Client: The target is a VCBS repeat-containing protein from Amycolatopsis, and the sequence here may be only one domain of it. The binder is a nanobody of 126 residues. Both are numbered sequentially along the chains shown, so antibody numbering schemes don't apply.
Target sequence: MLASGAASAAPQPQRAAVDLDGDGTPDLATLTTTGDYTQRLEFTVRGVTTAVDLPGAPAPMRVTDIDGDGRQEVVVLETAGANTLWYGVWDYDGTGPRTLSTTDGEKLYLYEGGGVTTRLGYECADNSSGGRDLITLAALMDDNTSAMTYSGQRVLYEIHDGTAREVTTYTITSAPQDDPVLRTTPESCV
Starting nanobody: DVQLVESGGGLVQAGGSLRVSCAASGRTSRINSMGWFRQAPGKEREFVAAIIFINKRTYYADSVKGRFTISRDSAKNTVYLQMNSLKPEDTAVYYCAASRRIPFDEMSFKRGYRYWGQGTQVTVSS

Folding the sequences together gives this model.
Amino acid sequence: MLASGAASAAPQPQRAAVDLDGDGTPDLATLTTTGDYTQRLEFTVRGVTTAVDLPGAPAPMRVTDIDGDGRQEVVVLETAGANTLWYGVWDYDGTGPRTLSTTDGEKLYLYEGGGVTTRLGYECADNSSGGRDLITLAALMDDNTSAMTYSGQRVLYEIHDGTAREVTTYTITSAPQDDPVLRTTPESCV
Amino acid sequence: DVQLVESGGGLVQAGGSLRVSCAASGRTSRINSMGWFRQAPGKEREFVAAIIFINKRTYYADSVKGRFTISRDSAKNTVYLQMNSLKPEDTAVYYCAASRRIPFDEMSFKRGYRYWGQGTQVTVSS
Repeated sequence: MLASGAASAAPQPQRAAVDLDGDGTPDLATLTTTGDYTQRLEFTVRGVTTAVDLPGAPAPMRVTDIDGDGRQEVVVLETAGANTLWYGVWDYDGTGPRTLSTTDGEKLYLYEGGGVTTRLGYECADNSSGGRDLITLAALMDDNTSAMTYSGQRVLYEIHDGTAREVTTYTITSAPQDDPVLRTTPESCV
Repeated sequence: DVQLVESGGGLVQAGGSLRVSCAASGRTSRINSMGWFRQAPGKEREFVAAIIFINKRTYYADSVKGRFTISRDSAKNTVYLQMNSLKPEDTAVYYCAASRRIPFDEMSFKRGYRYWGQGTQVTVSS
């Protein structure tokens, strides 16, 4: 006879204070679930809201300052595989959300995860100009079942105005599974 | 920059075999993966096969697994696709592709290729 009085709560927007235009006053980033694997990212700067529609399911936004210049970015989970996470990086270009891209215009995702077979990650490092460079890690387990070693690359990017320019690539050859080269500290981008 | 040139396409009867080649030139030292895609008229381009240079592993679309083999001659900067037991539905333009990134999952095999050849036609008649 008695029906349950509890109902599922609608998904709630996430909100983050973020200095998108670098003026020292926090702006607002809002991430809203719009469907099963769709979401909408809004930036509200000086009372004006602009938006982009994104793939993905709910996960906490991250606020970063990847190049260390005081203009912050938002990192949004856009795709999740079985063991891998794909993050888009979004800043404000004066007219709306802009995705981080390489110099040839391709979107640059940040990756995490990988389970046993891969090592993925990102971090930032101080550079000689007083800012930061972005470092990405991708390494794959070698085809050697008796030793868990990994080979791959760390790629260093200089970031300017939403564009990542590849500066150098560091090759990893047969690193043992506990080698620090196979780990990153994404908190260094905060 | 990187240039990719495919060759070896042609007309072949169903059940037959064909080998296509892709020669890479230019700044190839930063290429970490090469692969093959195909596109039939009116259809989306689809992944066929890839080889990862650093660990030498190969990956295939389900529709070609067991029939097609990708291989690499690193001395010649050339990747091959050996296509056996060909079917009329294999008819397509076959594109060579290359990436400076290391693909690590199915999505990165489908989306991560920056450099493309002009394609070579493969036609399988019944």
What does the site offer, and how does the nanobody meet it?

Consultant: The site joins two kinds of surface. Strands present Trp86, Tyr111, Leu120 and Leu140, which suit greasy or aromatic side chains. Around them lie acids: Asp104, Glu106, Asp142, Asp143 and Glu166. In the starting model, the binder's Phe104, in CDR3, sits among target Thr84, Trp86, Tyr111 and Leu120. Its Arg30 and Arg100 pair with target Glu166, Arg57 with Asp143, and Arg114 with Asp104. Ile52 and Ile102 rest against Leu140. Structures and outcomes alike are computed, not measured, so experiments could show something different.

Client: The first candidate combines Arg30Lys in CDR1, Arg57Tyr in CDR2 and Phe104Trp in CDR3. The old residues are the two arginines paired with Glu166 and Asp143, and the phenylalanine among the aromatics. How do these mutations alter the way the binder recognises the target?

Consultant: Recognition is predicted to worsen, so the starting design stays the reference. The model can't place this candidate reliably, which leaves its new contacts unreadable. One possible reason is that Tyr57 has no positive charge to offer Asp143, but the three mutations can't be separated.

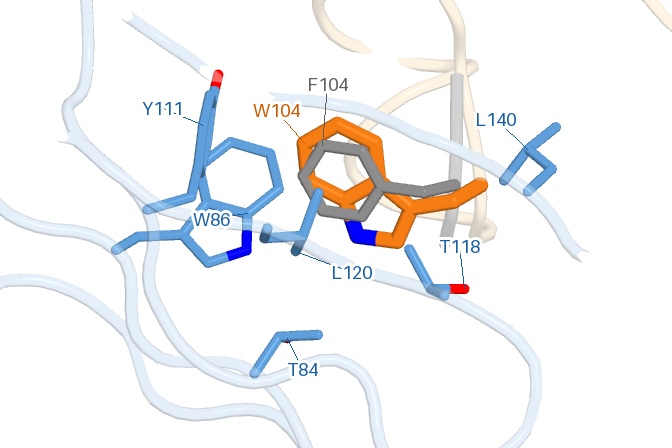
Close-up of Phe104Trp, old side chain gray and new one orange, with target residues Thr84, Trp86, Tyr111, Thr118, Leu120 and Leu140 in blue. In every panel, a dashed line is a polar contact in that particular model; the text follows the consensus of the predictions, so the two can differ.

Client: Next is Ile52Leu in CDR2 with Tyr113Ala and Arg114Asn in CDR3. Ile52 rests on target Leu140, Tyr113 has no lasting contact, and Arg114 forms a salt bridge with Asp104 and lies against Glu106. Does this strengthen how the binder holds onto the target?

Consultant: No, binding is predicted to get weaker, and the reference doesn't change. Again the pose is too uncertain to read contact by contact. Asn114 is neutral where arginine faced two acids, which may contribute.

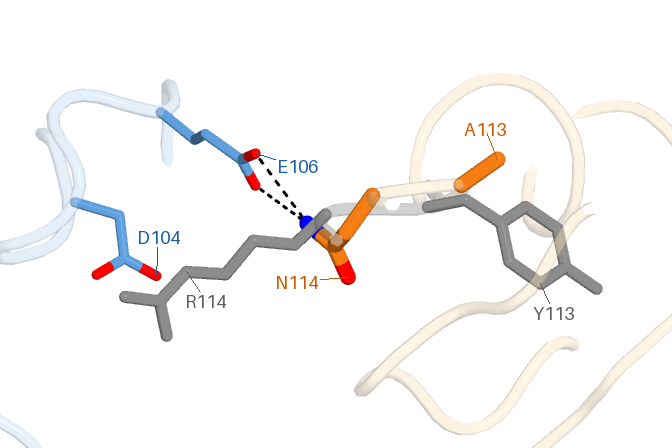
Close-up of Arg114Asn and Tyr113Ala beside target residues Asp104 and Glu106.

Client: Now Arg30Lys returns, with Met107Glu and Gly112His in CDR3. Arg30 pairs with Glu166, Met107 lies against target Thr79 and Trp86, and Gly112 touches nothing consistently. Characterise the binding outcome.

Consultant: Much improved binding, by prediction. This candidate becomes the reference, carrying Lys30, Glu107 and His112 forward. Lys30 keeps the salt bridge with Glu166. Glu107 still lies against Trp86 but leaves Thr79. His112 stacks up against Trp86 and hydrogen-bonds to Tyr111. Elsewhere, the binder's Asn55 gains a hydrogen bond to Asp142, while its Asp105 lets go of Trp86. A likely factor is that histidine supplies a side chain where glycine had none, though the gain belongs to the set.

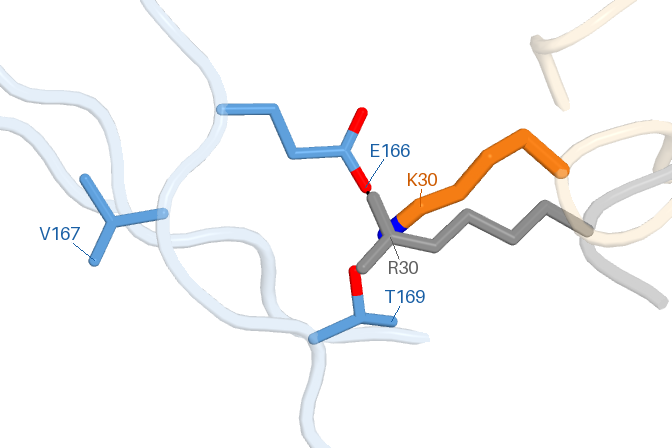
Close-up of Arg30Lys with target residues Glu166, Val167 and Thr169.

Client: On that reference, consider Asn32Tyr in CDR1 with Glu107Thr and Arg114Trp in CDR3. Asn32 hydrogen-bonds to target Gln153, Glu107 leans on Trp86, and Arg114 now bridges both Asp104 and Glu106. Does the candidate lose or gain affinity relative to the reference?

Consultant: It is predicted to lose a great deal of affinity, so the reference stands. Tyr32 lies against Gln153 and Thr169 without the hydrogen bond, and neither Thr107 nor Trp114 holds a lasting contact. Asn55 also loses its contacts with Asp142 and Ser151. Tryptophan's lack of charge beside two acids is a plausible part of the cause.

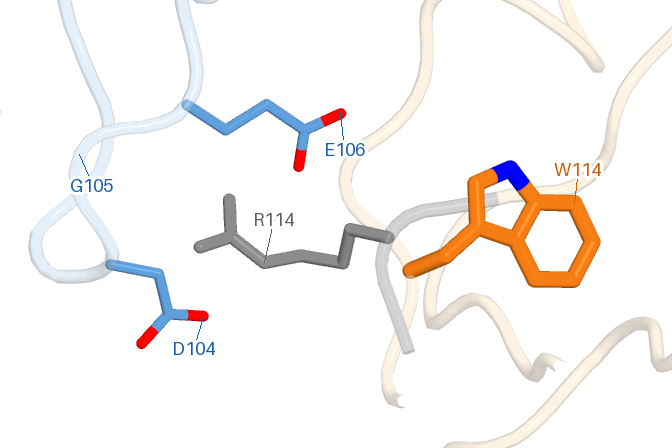
Close-up of Arg114Trp with target residues Asp104, Gly105 and Glu106.

Client: Take Ile54Met and Arg57Ser in CDR2 with Ile102Asn in CDR3. Ile54 nestles against target Ser151, Gly152 and Thr171. Arg57 pairs with Asp143 and hydrogen-bonds to the backbone of Met141. Ile102 covers Leu140, Gly152 and Gln153. Would binding suffer?

Consultant: Yes, severely, according to the prediction, and the reference is kept. No trustworthy pose emerges, so the replacements' contacts are unknown. Asparagine is polar where isoleucine met Leu140, which may be one cost among several.

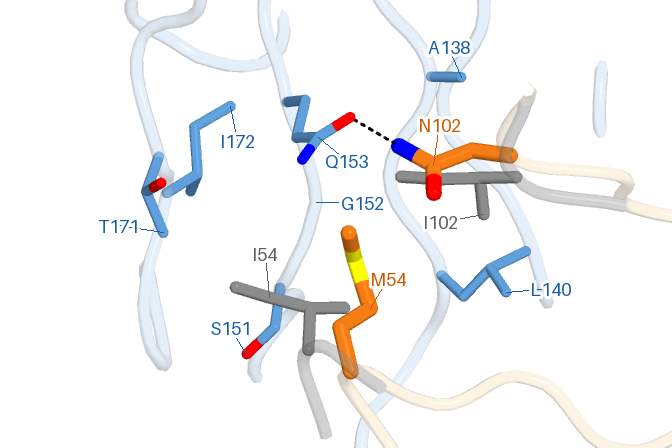
Close-up of Ile54Met and Ile102Asn with target residues Ala138, Leu140, Ser151, Gly152, Gln153, Thr171 and Ile172.

Client: What about Arg57Asn in CDR2 with Phe104Arg and Arg114Lys in CDR3? Arg57 has the Asp143 and Met141 contacts, Phe104 sits among Thr84, Trp86, Tyr111 and Leu120, and Arg114 bridges Asp104 and Glu106. How is recognition altered?

Consultant: Recognition is predicted to worsen greatly; the reference remains. The model doesn't settle on a dependable interface. Putting a charged arginine among mostly greasy and aromatic neighbours is a likely problem. Lys114 keeps its positive charge, so charge loss there can't be the explanation.

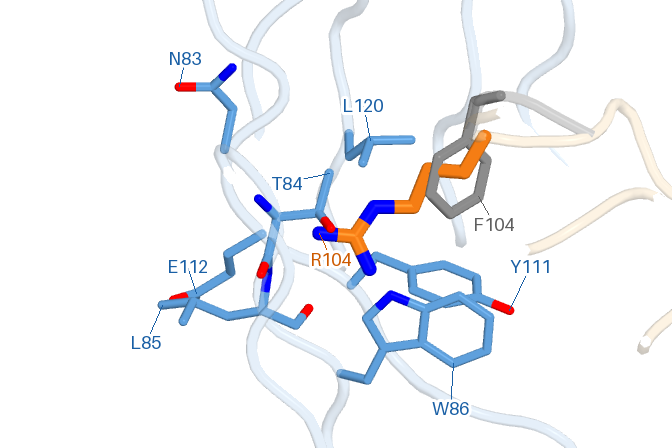
Close-up of Phe104Arg, laid onto the earlier design's pose, with target residues Asn83, Thr84, Leu85, Trp86, Tyr111, Glu112 and Leu120.

Client: Ser108Ala and Arg111Ala are both in CDR3. Ser108 lies against target Trp86; Arg111 does too, and hydrogen-bonds to Thr79 and Tyr109. Does the pair strengthen the hold on the target?

Consultant: No, the prediction is weaker binding, and the reference stays put. Both alanines still meet Trp86, but Ala111 makes neither hydrogen bond, as expected of a side chain with no polar group. Other contacts go too: Arg100 with Glu166, Arg101 with Glu106, and Asp105 with Thr84.

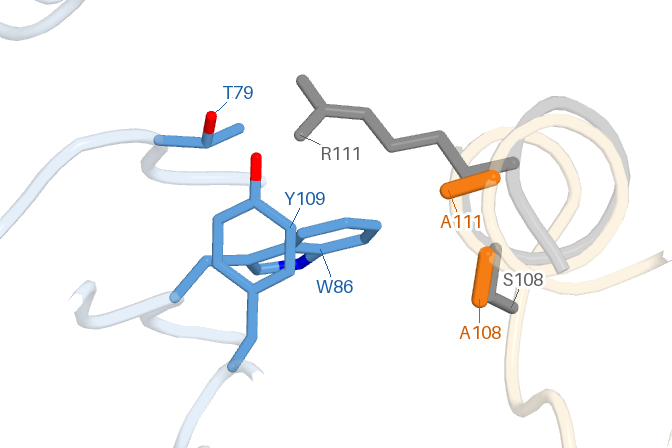
Close-up of Arg111Ala and Ser108Ala with target residues Thr79, Trp86 and Tyr109.

Client: Three CDR3 mutations follow: Arg100His, Pro103Asn and Arg111Met. Arg100 pairs with Glu166, Pro103 only grazes Leu140, and Arg111 has its Trp86 contact and two hydrogen bonds. Characterise the outcome.

Consultant: Strongly impaired binding, as modelled, so the reference holds. His100 finds no stable partner and Asn103 still only skims Leu140. Met111 keeps Trp86 but loses the hydrogen bonds, which fits its nonpolar side chain. Lys30 also loses its salt bridge with Glu166.

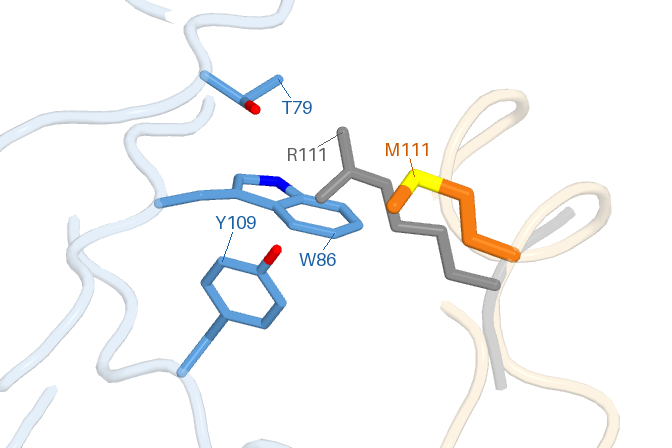
Close-up of Arg111Met with target residues Thr79, Trp86 and Tyr109.

Client: Then Lys30Ser in CDR1, Ile54Pro in CDR2 and Ile102Val in CDR3. Lys30 pairs with Glu166, Ile54 touches Ser151, Gly152 and Thr171, and Ile102 covers Leu140, Gly152 and Gln153. Does this lose or gain affinity?

Consultant: A large loss of affinity is predicted, and the reference is unchanged. Ser30 touches nothing lasting, Pro54 misses Thr171, and Val102 misses Gly152. The hydrogen bonds from Asn32 to Gln153 and from Asn55 to Asp142 vanish as well. Serine's missing charge opposite Glu166 probably matters, but its share is unknown.

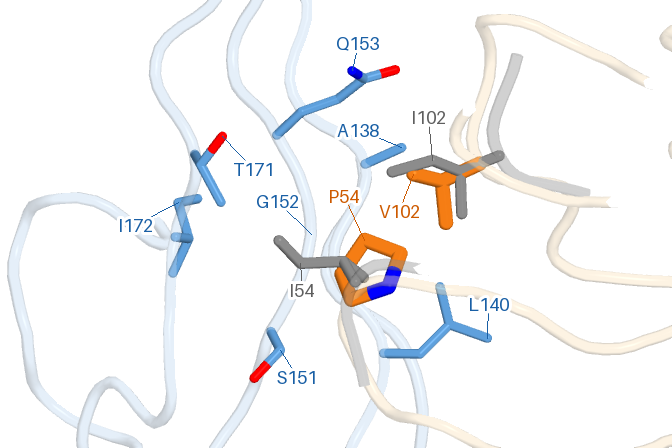
Close-up of Ile102Val and Ile54Pro with target residues Ala138, Leu140, Ser151, Gly152, Gln153, Thr171 and Ile172.

Client: Another CDR3 set is Pro103Trp, Asp105Met and Arg111Ser. Pro103 grazes Leu140, Asp105 hydrogen-bonds to target Thr84, and Arg111 holds Thr79, Tyr109 and Trp86. If these were made, would binding suffer?

Consultant: Yes, a lot, by prediction. The reference carries on. Despite its size, Trp103 gains little on Leu140, and both Met105 and Ser111 lack lasting contacts. Serine is probably too short to replace arginine's reach. Ile102 does pick up Ala138, but Asn55 loses its contacts with Asp142 and Ser151.

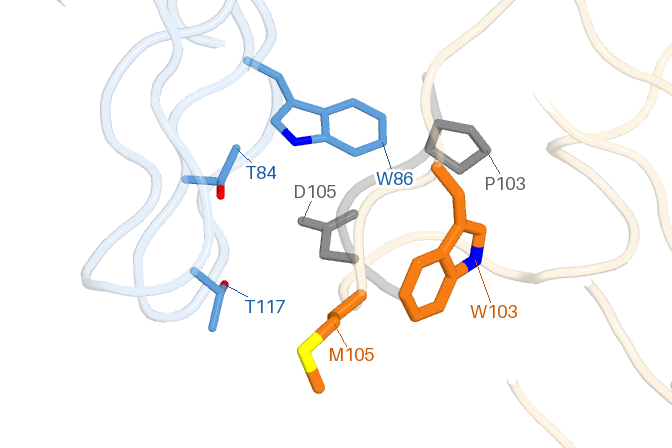
Close-up of Pro103Trp and Asp105Met with target residues Thr84, Trp86 and Thr117.

Client: Ile54Tyr in CDR2 comes with Pro103Ser in CDR3. Ile54 touches Ser151, Gly152 and Thr171, and Pro103 skims Leu140. How do they alter recognition?

Consultant: Recognition is predicted to become far worse, leaving the reference in place. Tyr54 keeps Ser151 and Gly152 but not Thr171, and Ser103 still just skims Leu140. Nearby, Ile52 comes off Leu140 and Asn55 loses its contacts. Tyrosine's different shape may disturb this patch, though Pro103Ser changed at the same time.

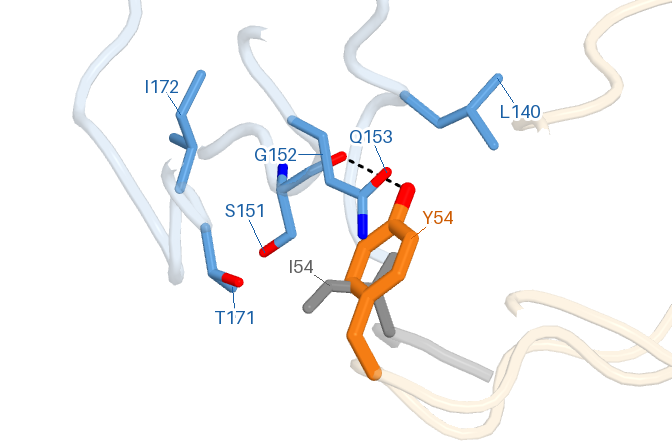
Close-up of Ile54Tyr with target residues Leu140, Ser151, Gly152, Gln153, Thr171 and Ile172.

Client: Consider Arg57Tyr in CDR2 with Phe104Gln and Glu107Ala in CDR3. Arg57 serves Asp143 and Met141, Phe104 fills the aromatic patch, and Glu107 leans on Trp86. Is the hold strengthened?

Consultant: No, much weaker binding is predicted, and the reference stays. The pose is too doubtful to describe. Glutamine is polar and not aromatic, so it is probably a poor substitute for phenylalanine beside Trp86 and Tyr111.

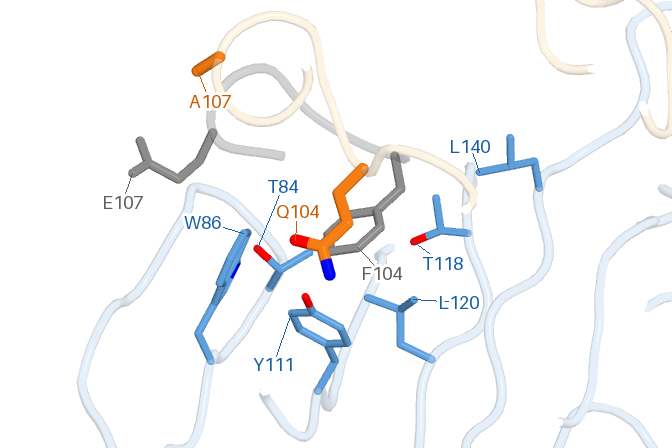
Close-up of Phe104Gln and Glu107Ala, laid onto the earlier design's pose, with target residues Thr84, Trp86, Tyr111, Thr118, Leu120 and Leu140.

Client: Next, Ile54Leu in CDR2 joins Arg101Met and Arg111Tyr in CDR3. Ile54 has its Ser151, Gly152 and Thr171 contacts, Arg101 forms a salt bridge with target Glu106, and Arg111 holds Thr79, Tyr109 and Trp86. Characterise the outcome.

Consultant: Binding is badly impaired in the prediction, so the reference persists. No reliable contacts can be assigned. Met101 can't offer Glu106 a positive charge, a reasonable but unisolated explanation.

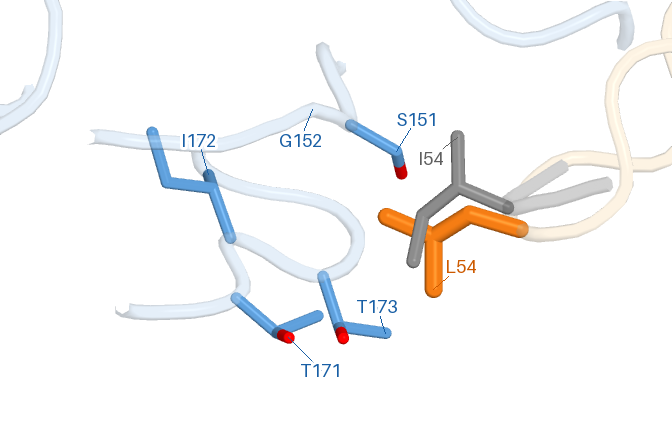
Close-up of Ile54Leu with target residues Ser151, Gly152, Thr171, Ile172 and Thr173.

Client: Three CDR2 mutations now: Ile52Thr, Asn55His and Arg57Gln. Ile52 rests on Leu140, Asn55 hydrogen-bonds to Asp142 and touches Ser151, and Arg57 pairs with Asp143. Does affinity go up or down?

Consultant: Down sharply, by prediction; the reference is retained. His55 forms new hydrogen bonds to the backbone of Leu140 and Ser151, yet Thr52 loses Leu140 and Gln57 makes only light contact around Asp143. Glutamine's lack of charge likely costs more than His55 returns.

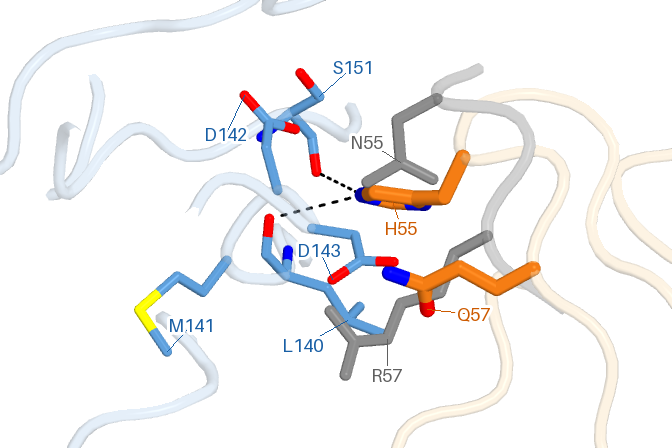
Close-up of Asn55His and Arg57Gln with target residues Leu140, Met141, Asp142, Asp143 and Ser151.

Client: Lys56Asp in CDR2 is paired with Asp105Glu and Ser108Gly in CDR3. Lys56 has no lasting contact, Asp105 hydrogen-bonds to Thr84, and Ser108 lies against Trp86. Would binding suffer?

Consultant: No, it is predicted to improve. This becomes the reference, adding Asp56, Glu105 and Gly108. Glu105 keeps Thr84, reaches Gly81 and Ala82, and hydrogen-bonds to the backbone of Ala82 and Asn83. Asp56 still touches nothing, Gly108 only brushes Trp86, and Arg100 loses Glu166. Glutamate's extra length probably helps it reach the loop, but the three mutations weren't separated.

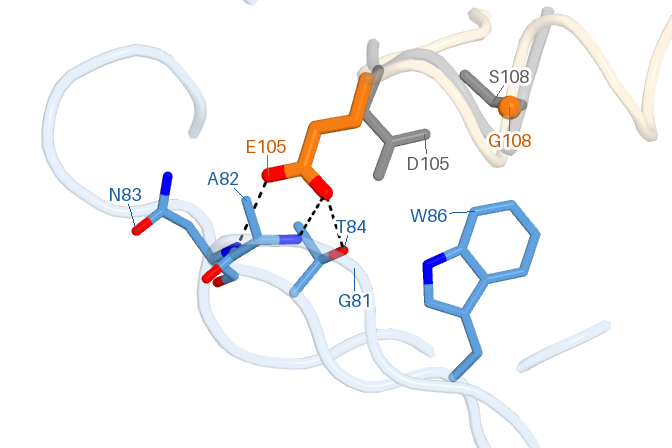
Close-up of Asp105Glu and Ser108Gly with target residues Gly81, Ala82, Asn83, Thr84 and Trp86.

Client: On the updated reference, Lys110Ile and Tyr115Leu are both in CDR3. Lys110 has no lasting contact and Tyr115 only grazes target Asp104. How is recognition altered?

Consultant: Recognition is predicted to improve, and the reference takes on Ile110 and Leu115. Neither new residue holds the target directly. Instead, the binder's Glu106 gains contacts with Gly81 and Ala82, including a hydrogen bond to the backbone of Ala82, while Arg101 loses some contact with the target's Glu106. Why these mutations should have that effect isn't clear from the contacts.

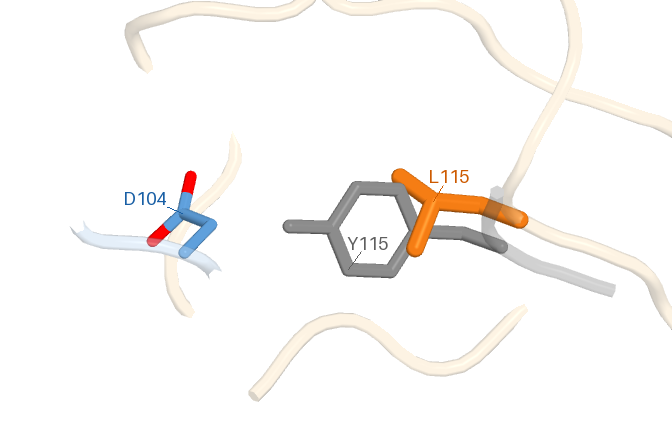
Close-up of Tyr115Leu with target residue Asp104.

Client: Now Arg100His with Pro103Val, both in CDR3. In this reference Arg100 bridges target Asp104 and Glu106, and Pro103 skims Leu140. Is the hold strengthened?

Consultant: No, it is predicted to become much weaker, and the reference isn't replaced. His100 makes only faint contact with Asp104, Glu106 and Glu166, and Val103 still skims Leu140. Arg57 also shifts off Asp143 towards Leu140. Histidine is shorter and usually less charged than arginine, which probably weakens its grip on the acids.

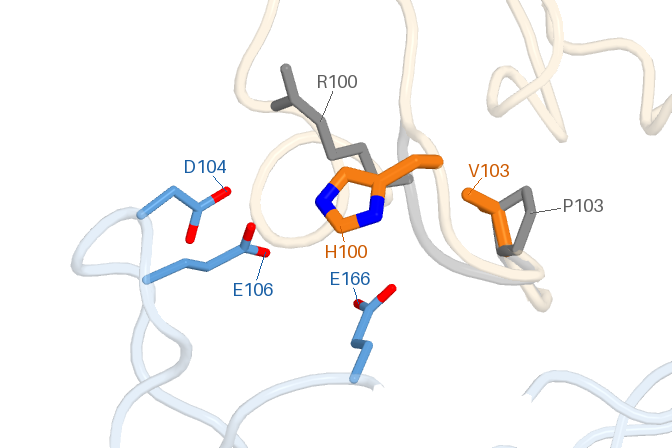
Close-up of Arg100His and Pro103Val with target residues Asp104, Glu106 and Glu166.

Client: Which design comes out best overall?

Consultant: The one that added Lys110Ile and Tyr115Leu. It also carries Arg30Lys, Lys56Asp, Asp105Glu, Met107Glu, Ser108Gly and Gly112His, and is predicted to be far better than the starting nanobody.
Best design: DVQLVESGGGLVQAGGSLRVSCAASGRTSKINSMGWFRQAPGKEREFVAAIIFINDRTYYADSVKGRFTISRDSAKNTVYLQMNSLKPEDTAVYYCAASRRIPFEEEGFIRHYRLWGQGTQVTVSS

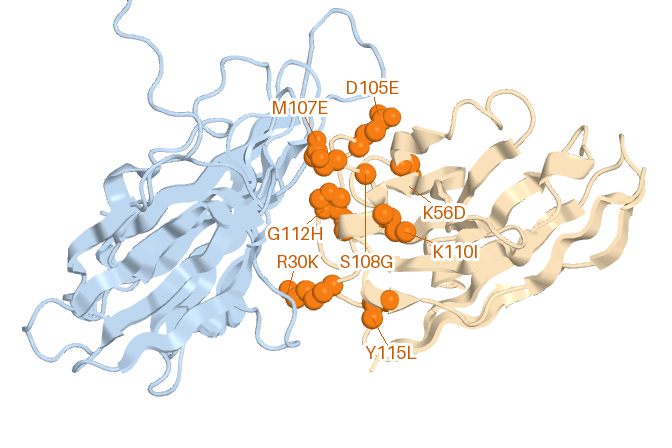
The whole complex, target pale blue and binder pale orange, with the side chains that differ from the start shown as orange spheres.

Client: What does this target want from a binder?

Consultant: The predictions favor positive side chains facing the acids. Lys30 serves Glu166, Arg57 serves Asp143, and Arg100, Arg101 and Arg114 surround Asp104 and Glu106. Every candidate that replaced Arg57 or Arg114 ranked worse, even with lysine at 114, so charge alone may not be enough there.

They also favor phenylalanine at 104, among Trp86, Tyr111 and Leu120; tryptophan, arginine and glutamine all appeared in losing sets. Isoleucine at 52, 54 and 102 suits the patch around Leu140, Gly152 and Thr171, and even close relatives of it came in losing sets. Arg111 is worth keeping for its contacts with Thr79 and Trp86.

Acidic residues have a place in CDR3, near the target's 81 to 84 loop. In the best model it is the binder's Glu106 that holds this loop, while Glu107 and His112 lie against Trp86.

The main things to avoid are neutral residues opposite the acids, polar or charged ones in place of Phe104, and changes at Pro103, where every set lost although the contact is slight. Since mutations were always tested together, these are leads about positions, not proof of what any single residue contributes.